User: The target is a phage XkdN-like protein from unclassified Veillonella: MAKVTLEQLLEKKLADGFKSVDVPVESLGGEITIVKQPLTTVIRLLDDSGADVTMSERMAQMAELIYTCVPLFKNKELQAKYECAEPYDVVFKVLDDNLGDIETIANAIFGLYGMDDGELLKK
The starting nanobody is: QVQLQESGGGLVQPGGSLRLSCAASGSTSSPKLFGWYRQAPGKQREQVATIVLNGEAVYADSVKGRFTISRDNAKNTVYLQMNSLKPEDTAVYYCNAFYKEPGGWFFWSWGQGTQVTVSS

The two are predicted to dock like this:
Amino acid sequence: MAKVTLEQLLEKKLADGFKSVDVPVESLGGEITIVKQPLTTVIRLLDDSGADVTMSERMAQMAELIYTCVPLFKNKELQAKYECAEPYDVVFKVLDDNLGDIETIANAIFGLYGMDDGELLKK
Amino acid sequence: QVQLQESGGGLVQPGGSLRLSCAASGSTSSPKLFGWYRQAPGKQREQVATIVLNGEAVYADSVKGRFTISRDNAKNTVYLQMNSLKPEDTAVYYCNAFYKEPGGWFFWSWGQGTQVTVSS
């Protein structure tokens, strides 16, 4: 079997860096773009090392995941406009605590990693 | 909700091997993630390995090359093959699962843990 080359690894990284999908978000009346992040980053964000995680902590965990994968929410002017204490607060504030929209975005993110068979990607 | 039961723990000498199993029940679909965590006395619980529904896995640096996580989606069971065990691997090992219930939200379920002791 042939050895992997440096060029192959460089090309693979460029291809992975362009993986994104557009997700329709009902409360926003349009689509947002989600961008694939390293799997290790996603696993770390989903890490639940506490035995008694509350619902609000689970929601914060999802908000941090969404914040990490959605470039639009990283905009500092947006975060300041919504008076965010933590950067990922922008997710709840912009989406007006719409759990359906948060779930839709989270599922689309999971689809990029084979966690959900990509239901939203099957259109 | 999903209920998890670990098995396979025990006492083993340094350099030995153990295989942990964790069976999930009460779900209509396979969990998005299974994870193995461990907690030694006086320490915080730490991630050991996590496996995604499609079989991709992530490991803690301290166990890479020695531990292998796997899953059997037909049985909703996750495994941890632990080789080249060291005294510092002594801990209670917990499995967890991350899943979504139809019409519900995202949940984590935890097992009750199984003791692994590595000692002469």
């Amino acid at each position: 079997m042939a050895k992997v080359t440096l060029e192959q690894l460089l090309e693979k990284k460029l291809a992975d860096g362009f993986k994104s999908v557009d997700v329709p978000v009902e409360s926003l009346g349009g689509e947002i773009t989600i961008v694939k992040q390293p799997l290790t980053t996603v696993i770390r964000l989903l890490d639940d090392s506490g035995a008694d995680v509350t619902m609000s902590e689970r929601m914060a965990q999802m908000a941090e995941l969404i914040y990490t994968c959605v470039p639009l929410f990283k905009n500092k002017e947006l975060q300041a406009k919504y008076e965010c204490a933590e950067p990922y607060d922008v997710v709840f504030k912009v989406l007006d605590d719409n759990l359906g929209d948060i779930e839709t975005i989270a599922n689309a993110i999971f689809g990029l990693y084979g966690m959900d068979d990509g239901e939203l990607l099957k259109k | 909700q999903v209920q998890l039961q670990e098995s396979g723990g025990g006492l083993v000498q340094p350099g030995g091997s153990l295989r942990l199993s964790c069976a999930a029940s009460g779900s209509t679909s396979s969990p998005k993630l299974f994870g193995w965590y461990r907690q030694a006395p006086g320490k915080q619980r730490e991630q050991v390995a996590t496996i995604v529904l499609n079989g991709e896995a992530v490991y803690a640096d301290s166990v890479k090359g020695r531990f292998t996580i796997s899953r059997d989606n037909a049985k909703n069971t996750v495994y941890l093959q632990m080789n080249s065990l060291k005294p510092e691997d002594t801990a209670v090992y917990y499995c967890n699962a991350f899943y979504k219930e139809p019409g519900g939200w995202f949940f984590w379920s935890w097992g009750q843990g199984t003791q692994v002791t590595v000692s002469s």
Where do they meet?

Reply: The nanobody's CDR3 covers a hydrophobic helical surface around target M62 and F110, edged by R58 and E103. CDR1 and CDR2 reach target L39, I43 and the loop around M115, while the framework meets target D47 to S49. Numbering is sequential along each chain. All structures and binding outcomes here are computed, not measured.

User: What do the nanobody mutations T50->H and F106->S do?

Reply: T50 in CDR2 touches target I43; F106 in CDR3 covers target M62, E103, A106 and F110. The variant is predicted to bind far worse, with no reliable pose. Stripping a ring from that hydrophobic surface is a plausible cause, though histidine may contribute.

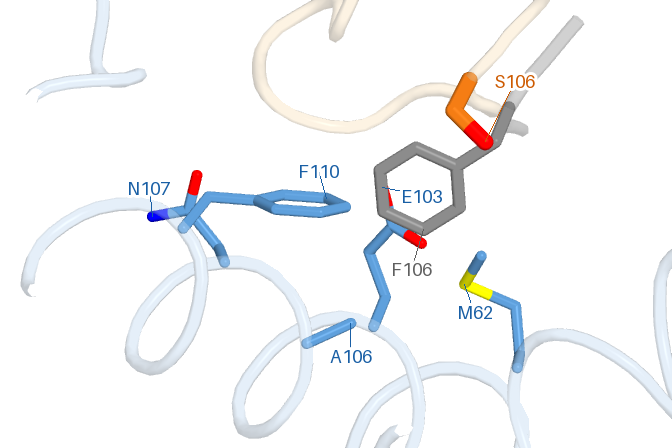
F106->S beside target M62 and F110, with the old side chain gray, the new orange and the target blue. Only one of the repeated predictions is pictured each time, with dashes for its possible hydrogen bonds; the description keeps to bonds found in a majority of the models.

User: And W105->F with F107->D, both in CDR3?

Reply: W105 contacts target M55, M62, L99, I102 and E103, while F107 only grazes target R58. The pair ranks better and becomes the incumbent. F105 trades target I102 for R58 and M59, and D107 forms a salt bridge with R58. Charge pairing may help, but neither mutation is isolated.

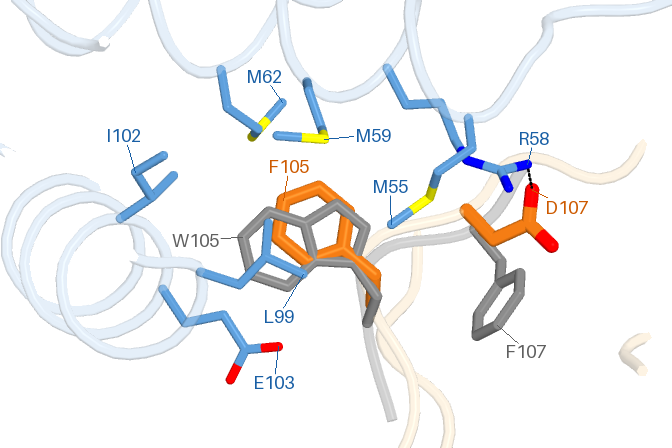
W105->F and F107->D near target R58, M62 and L99.

User: What about S29->R and K100->Y?

Reply: S29 in CDR1 hydrogen-bonds to target D117, and K100 in CDR3 pairs with target E103. The predicted loss is large. R29 finds no lasting partner, while Y100 spreads over target M62, E103, A106, N107 and F110. Extra packing apparently cannot replace the lost polar interactions.

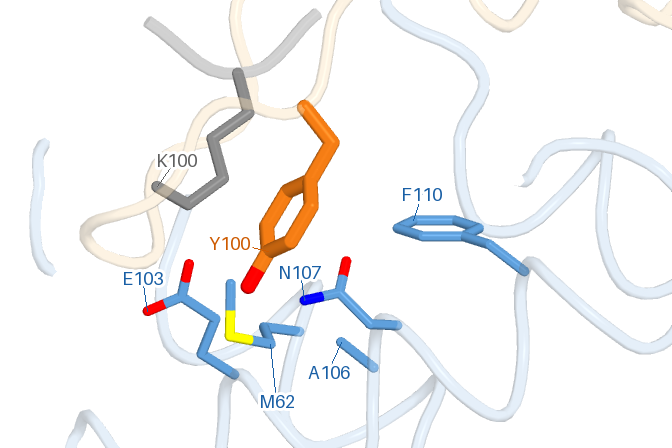
K100->Y near target E103, N107 and F110.

User: How do K32->M, V52->S and W108->H fare?

Reply: K32 touches target F110 and hydrogen-bonds to the M115 backbone, V52 touches M115, and W108 lies against target L46 and D48. This variant ranks worse. M32 keeps the packing but cannot make that bond, S52 still meets M115, and H108 bonds to D48 but leaves L46. Reduced hydrophobic cover may matter.

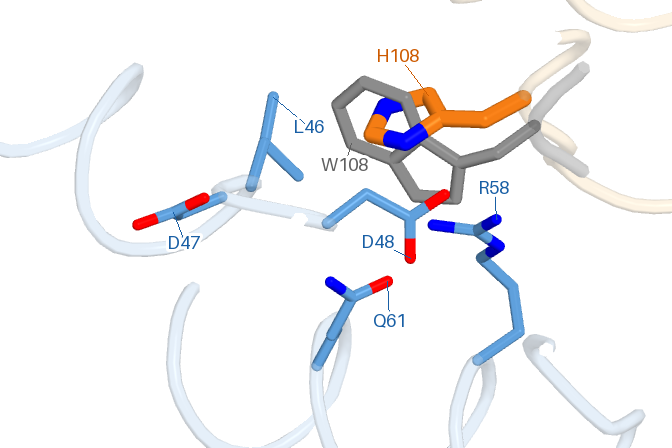
W108->H beside target L46, D48 and R58.

User: What follows from L53->V, E56->V and K100->Y?

Reply: L53 rests on target M115 to D117, E56 on target L39, and K100 on target E103. Predicted binding is far worse, and the pose is uncertain. Both K100->Y variants fare badly, suggesting that the salt bridge matters.

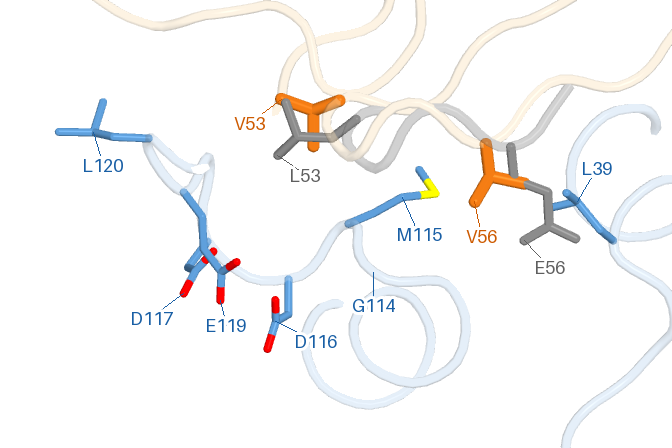
L53->V and E56->V near target L39 and M115.

User: And F98->Y with D107->L?

Reply: F98 in CDR3 contacts target L46, M62 and F110; D107 pairs with target R58. The variant is expected to be a much weaker binder and has no dependable pose. Burying a hydroxyl and removing a salt bridge could both be costly.

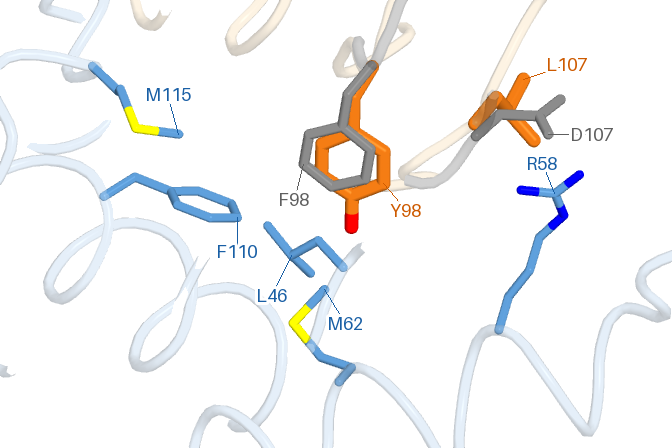
F98->Y and D107->L near target L46, R58 and F110.

User: What about L53->T and G104->Y?

Reply: L53 lines the target's M115 loop, and G104 just brushes target E103. Predicted binding is about unchanged, so the incumbent stays. T53 only skims the loop and Y104 adds little contact, suggesting that leucine's packing is dispensable.

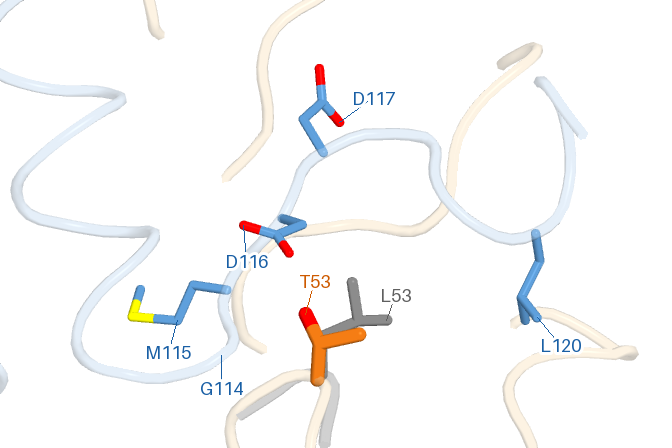
L53->T beside target M115, D116 and D117.

User: How about V58->F and F98->D?

Reply: V58 in CDR2 touches target L39, T40 and I43; F98 sits among target L46, M62 and F110. The pair is predicted to destabilize the complex greatly, leaving no trustworthy pose. A charge among hydrophobic residues is probably costly, and F58 may crowd its site.

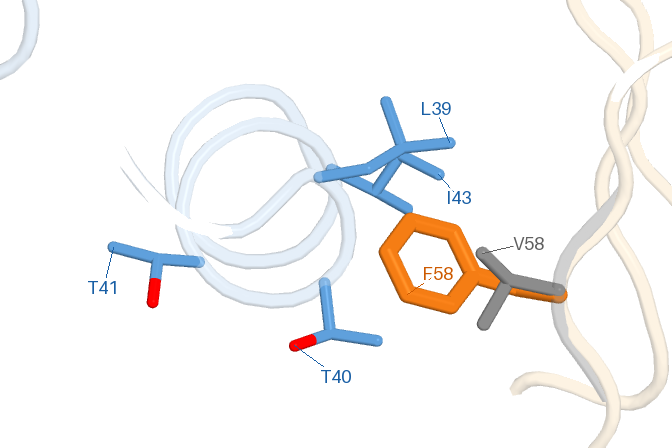
V58->F laid onto the incumbent's pose, near target L39, T40 and I43.

User: What if F98->Y comes with F105->L?

Reply: Both rings touch target M62, and F105 also reaches target M55, R58, M59, L99 and E103. The result is a predicted loss. Y98 loses M62 and L105 retains only L99, so leucine seems too small to span this patch.

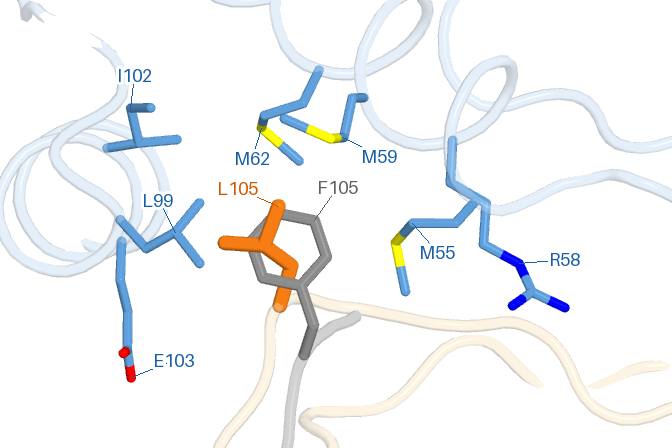
F105->L near target M55, M62 and L99.

User: And V58->H with F105->W?

Reply: V58 meets target L39, T40 and I43, while F105 fills the patch around target M62. This is predicted to bind worse. H58 loses L39, and W105 resumes its starting contacts. Polar histidine may suit its site poorly, but the two effects cannot be separated.

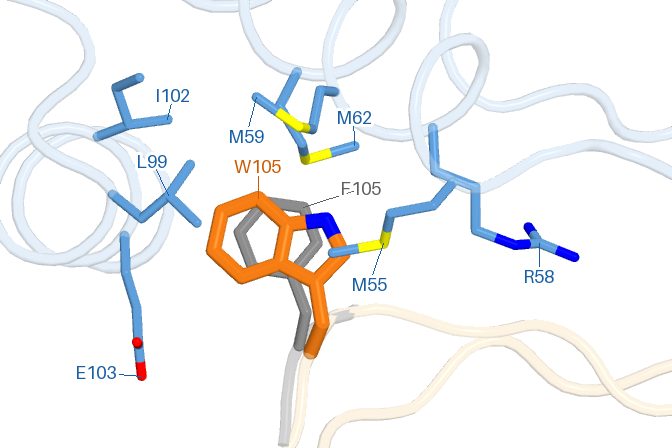
F105->W among target M55, M62 and I102.

User: What do F105->I and F106->D do?

Reply: These neighboring rings cover the target from M55 across M62 to F110. The variant ranks far worse, with no clear placement. Removing both rings and adding an acid near target E103 probably spoils both packing and charge matching.

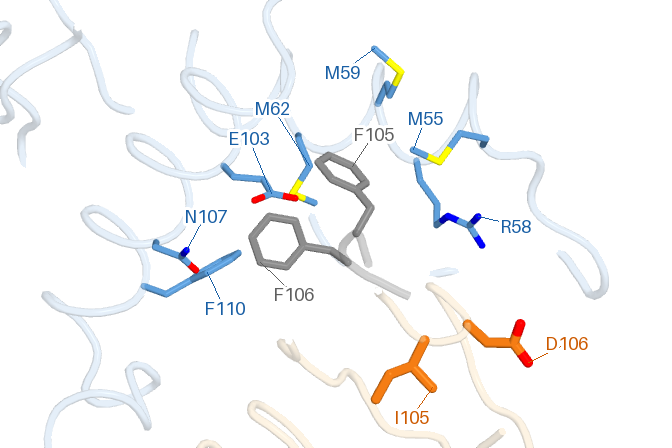
F105->I and F106->D laid onto the incumbent's pose, near target M62, E103 and F110.

User: What about K32->N and L53->E?

Reply: K32 contacts target F110 and M115, and L53 follows target M115 to D117. The variant is expected to be a weaker binder. The pose shifts, N32 loses F110, and E53 lands near target E119, where like charges probably repel.

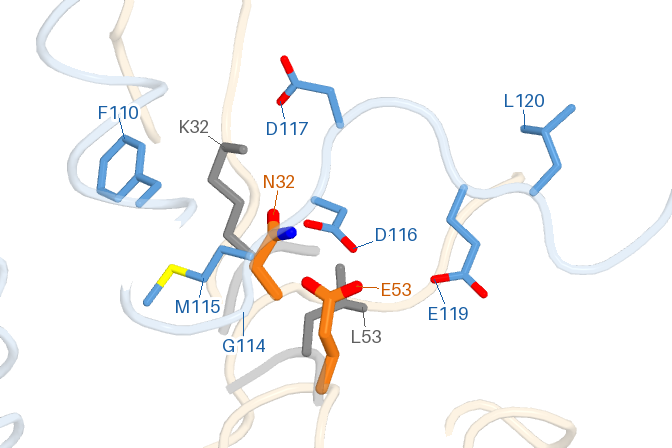
L53->E and K32->N near target F110, M115 and E119.

User: And V58->I with F106->W?

Reply: V58 touches target L39, T40 and I43; F106 touches target M62, E103, A106, N107 and F110. This ranks worse. I58 keeps valine's partners, but W106 holds only M62 and F110, suggesting that the larger ring fits less well.

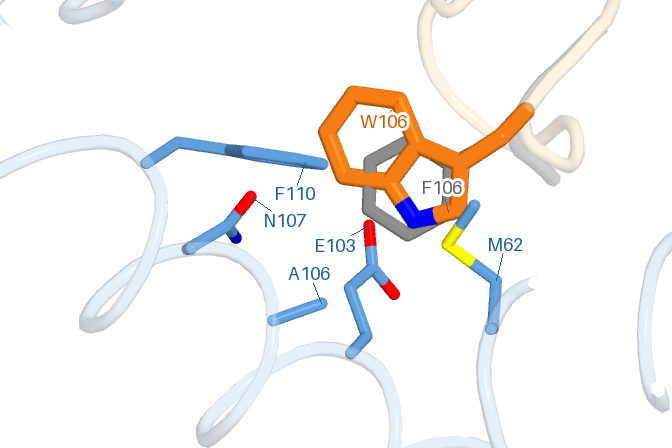
F106->W beside target M62, A106 and F110.

User: How do T50->V and L53->I fare?

Reply: T50 meets target I43, and L53 the target's M115 loop. The ranking is essentially level, and the incumbent remains. V50 keeps I43, while I53 touches target M115 and L120. Similar sizes probably make these swaps tolerable.

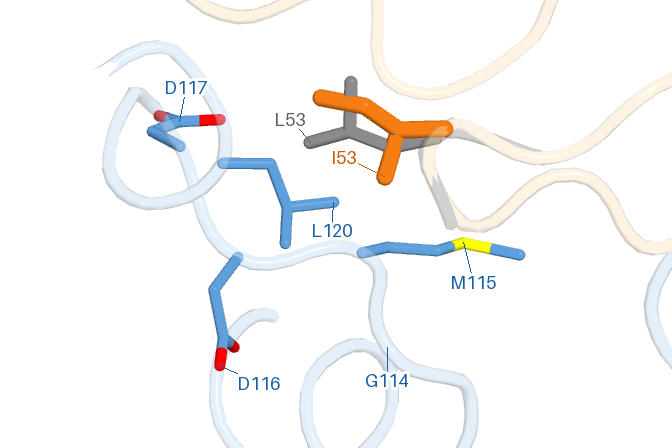
L53->I near target M115 and L120.

User: What about L53->F, F105->W and W108->Y?

Reply: L53 lies on target M115 to D117, F105 on the patch around target M62, and W108 on target L46 and D48. Together they are predicted to stabilize the complex, giving a new incumbent. F53 keeps the loop contacts, W105 adds target I102, and Y108 hydrogen-bonds to target Q61 and the L46 backbone. K32 also gains a salt bridge with target D116. The new polar bonds may help, though no single mutation can take the credit.

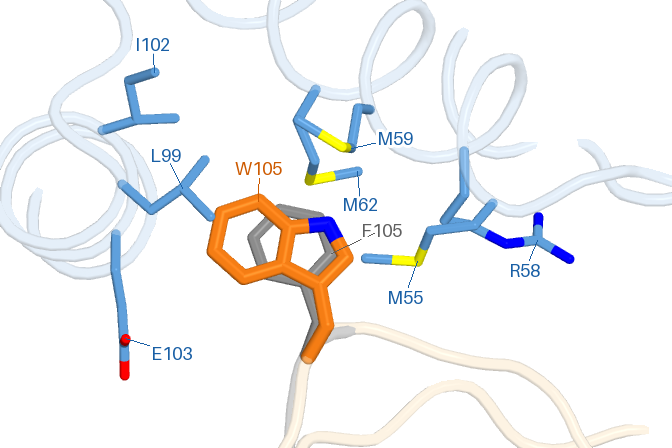
F105->W near target M59, M62 and I102.

User: And T50->L with F53->V?

Reply: T50 touches target I43, and F53 covers target M115 to D117. There is a large predicted loss, without a settled pose. Leucine may be too bulky at 50, as histidine may be, but the other V53 variant also ranks far worse.

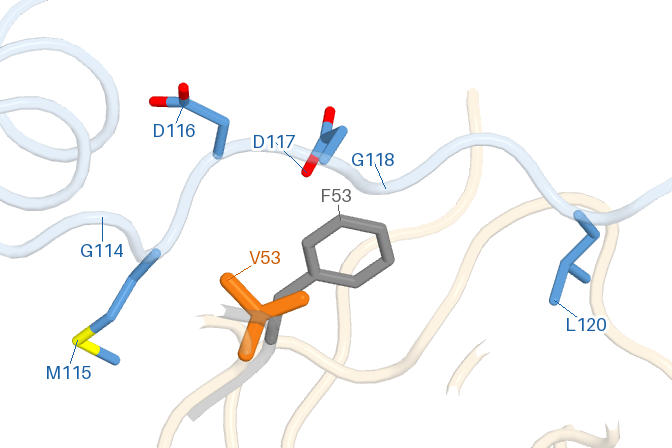
F53->V beside target M115, D116 and D117.

User: What do V58->T, N96->H and W105->L do?

Reply: V58 contacts target L39 and T40, N96 grazes target D48, and W105 spans the patch around target M62. The variant is predicted to bind far worse. T58 keeps only L39, H96 makes little contact, and L105 nearly leaves the target, again suggesting that 105 needs a ring.

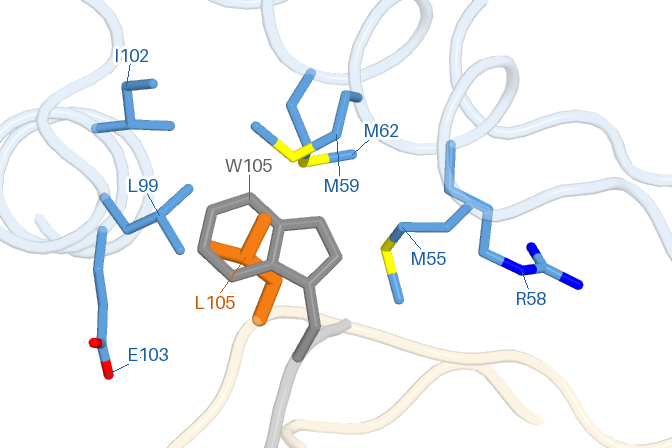
W105->L near target M62, L99 and E103.

User: How about S30->I and P31->I in CDR1?

Reply: S30 lightly brushes target D117, and P31 has no persistent contact. The pair brings a predicted gain and becomes the incumbent. I30 rests against D117, I31 stays off the target, and V58 regains target I43. These small contact changes do not fully explain the gain.

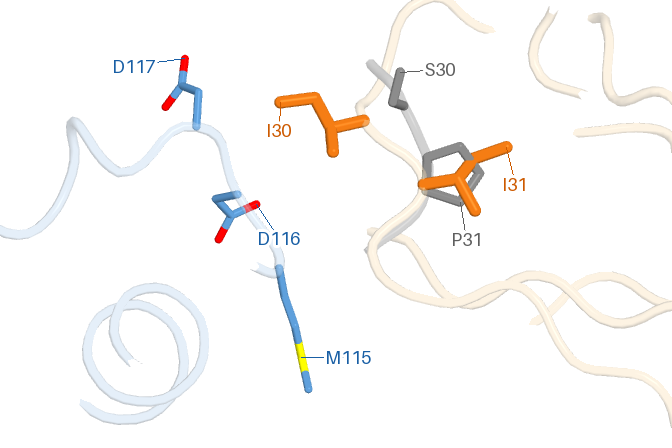
S30->I and P31->I near target M115, D116 and D117.

User: Which design is best overall?

Reply: The incumbent, carrying S30->I, P31->I, L53->F, F107->D and W108->Y, with W105 restored. It has a confidently modelled interface and is predicted to bind far better than the start: QVQLQESGGGLVQPGGSLRLSCAASGSTSIIKLFGWYRQAPGKQREQVATIVFNGEAVYADSVKGRFTISRDNAKNTVYLQMNSLKPEDTAVYYCNAFYKEPGGWFDYSWGQGTQVTVSS

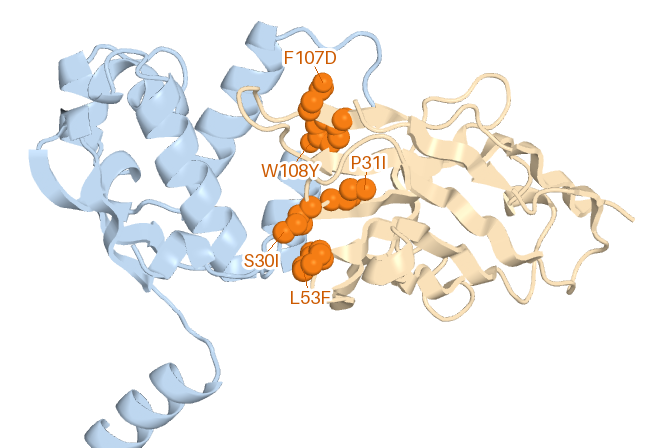
The whole complex, target pale blue and nanobody pale orange, with side chains that differ from the start as orange spheres.

User: What does this target want from a binder?

Reply: The predictions favor an aromatic CDR3 core over target L46, M62, L99 and F110: phenylalanine at binder positions 98 and 106, and tryptophan or phenylalanine at 105. Around it, they favor lysines at 32 and 100 facing target D116 and E103, aspartate at 107 near target R58, and tyrosine at 108 reaching target Q61. The D107 salt bridge is absent from the final model, so its role is uncertain.

Compact side chains at binder 50 and 58 suit the surface around target I43, F53 covers the target's M115 loop, and framework Y37 and W110 hydrogen-bond to target D47 and D48. The predictions disfavor small or charged replacements in the core, tyrosine at 98 or 100, extra bulk at 50 or 58, and an acid at 53. Because the mutations come in groups, each preference remains an inference.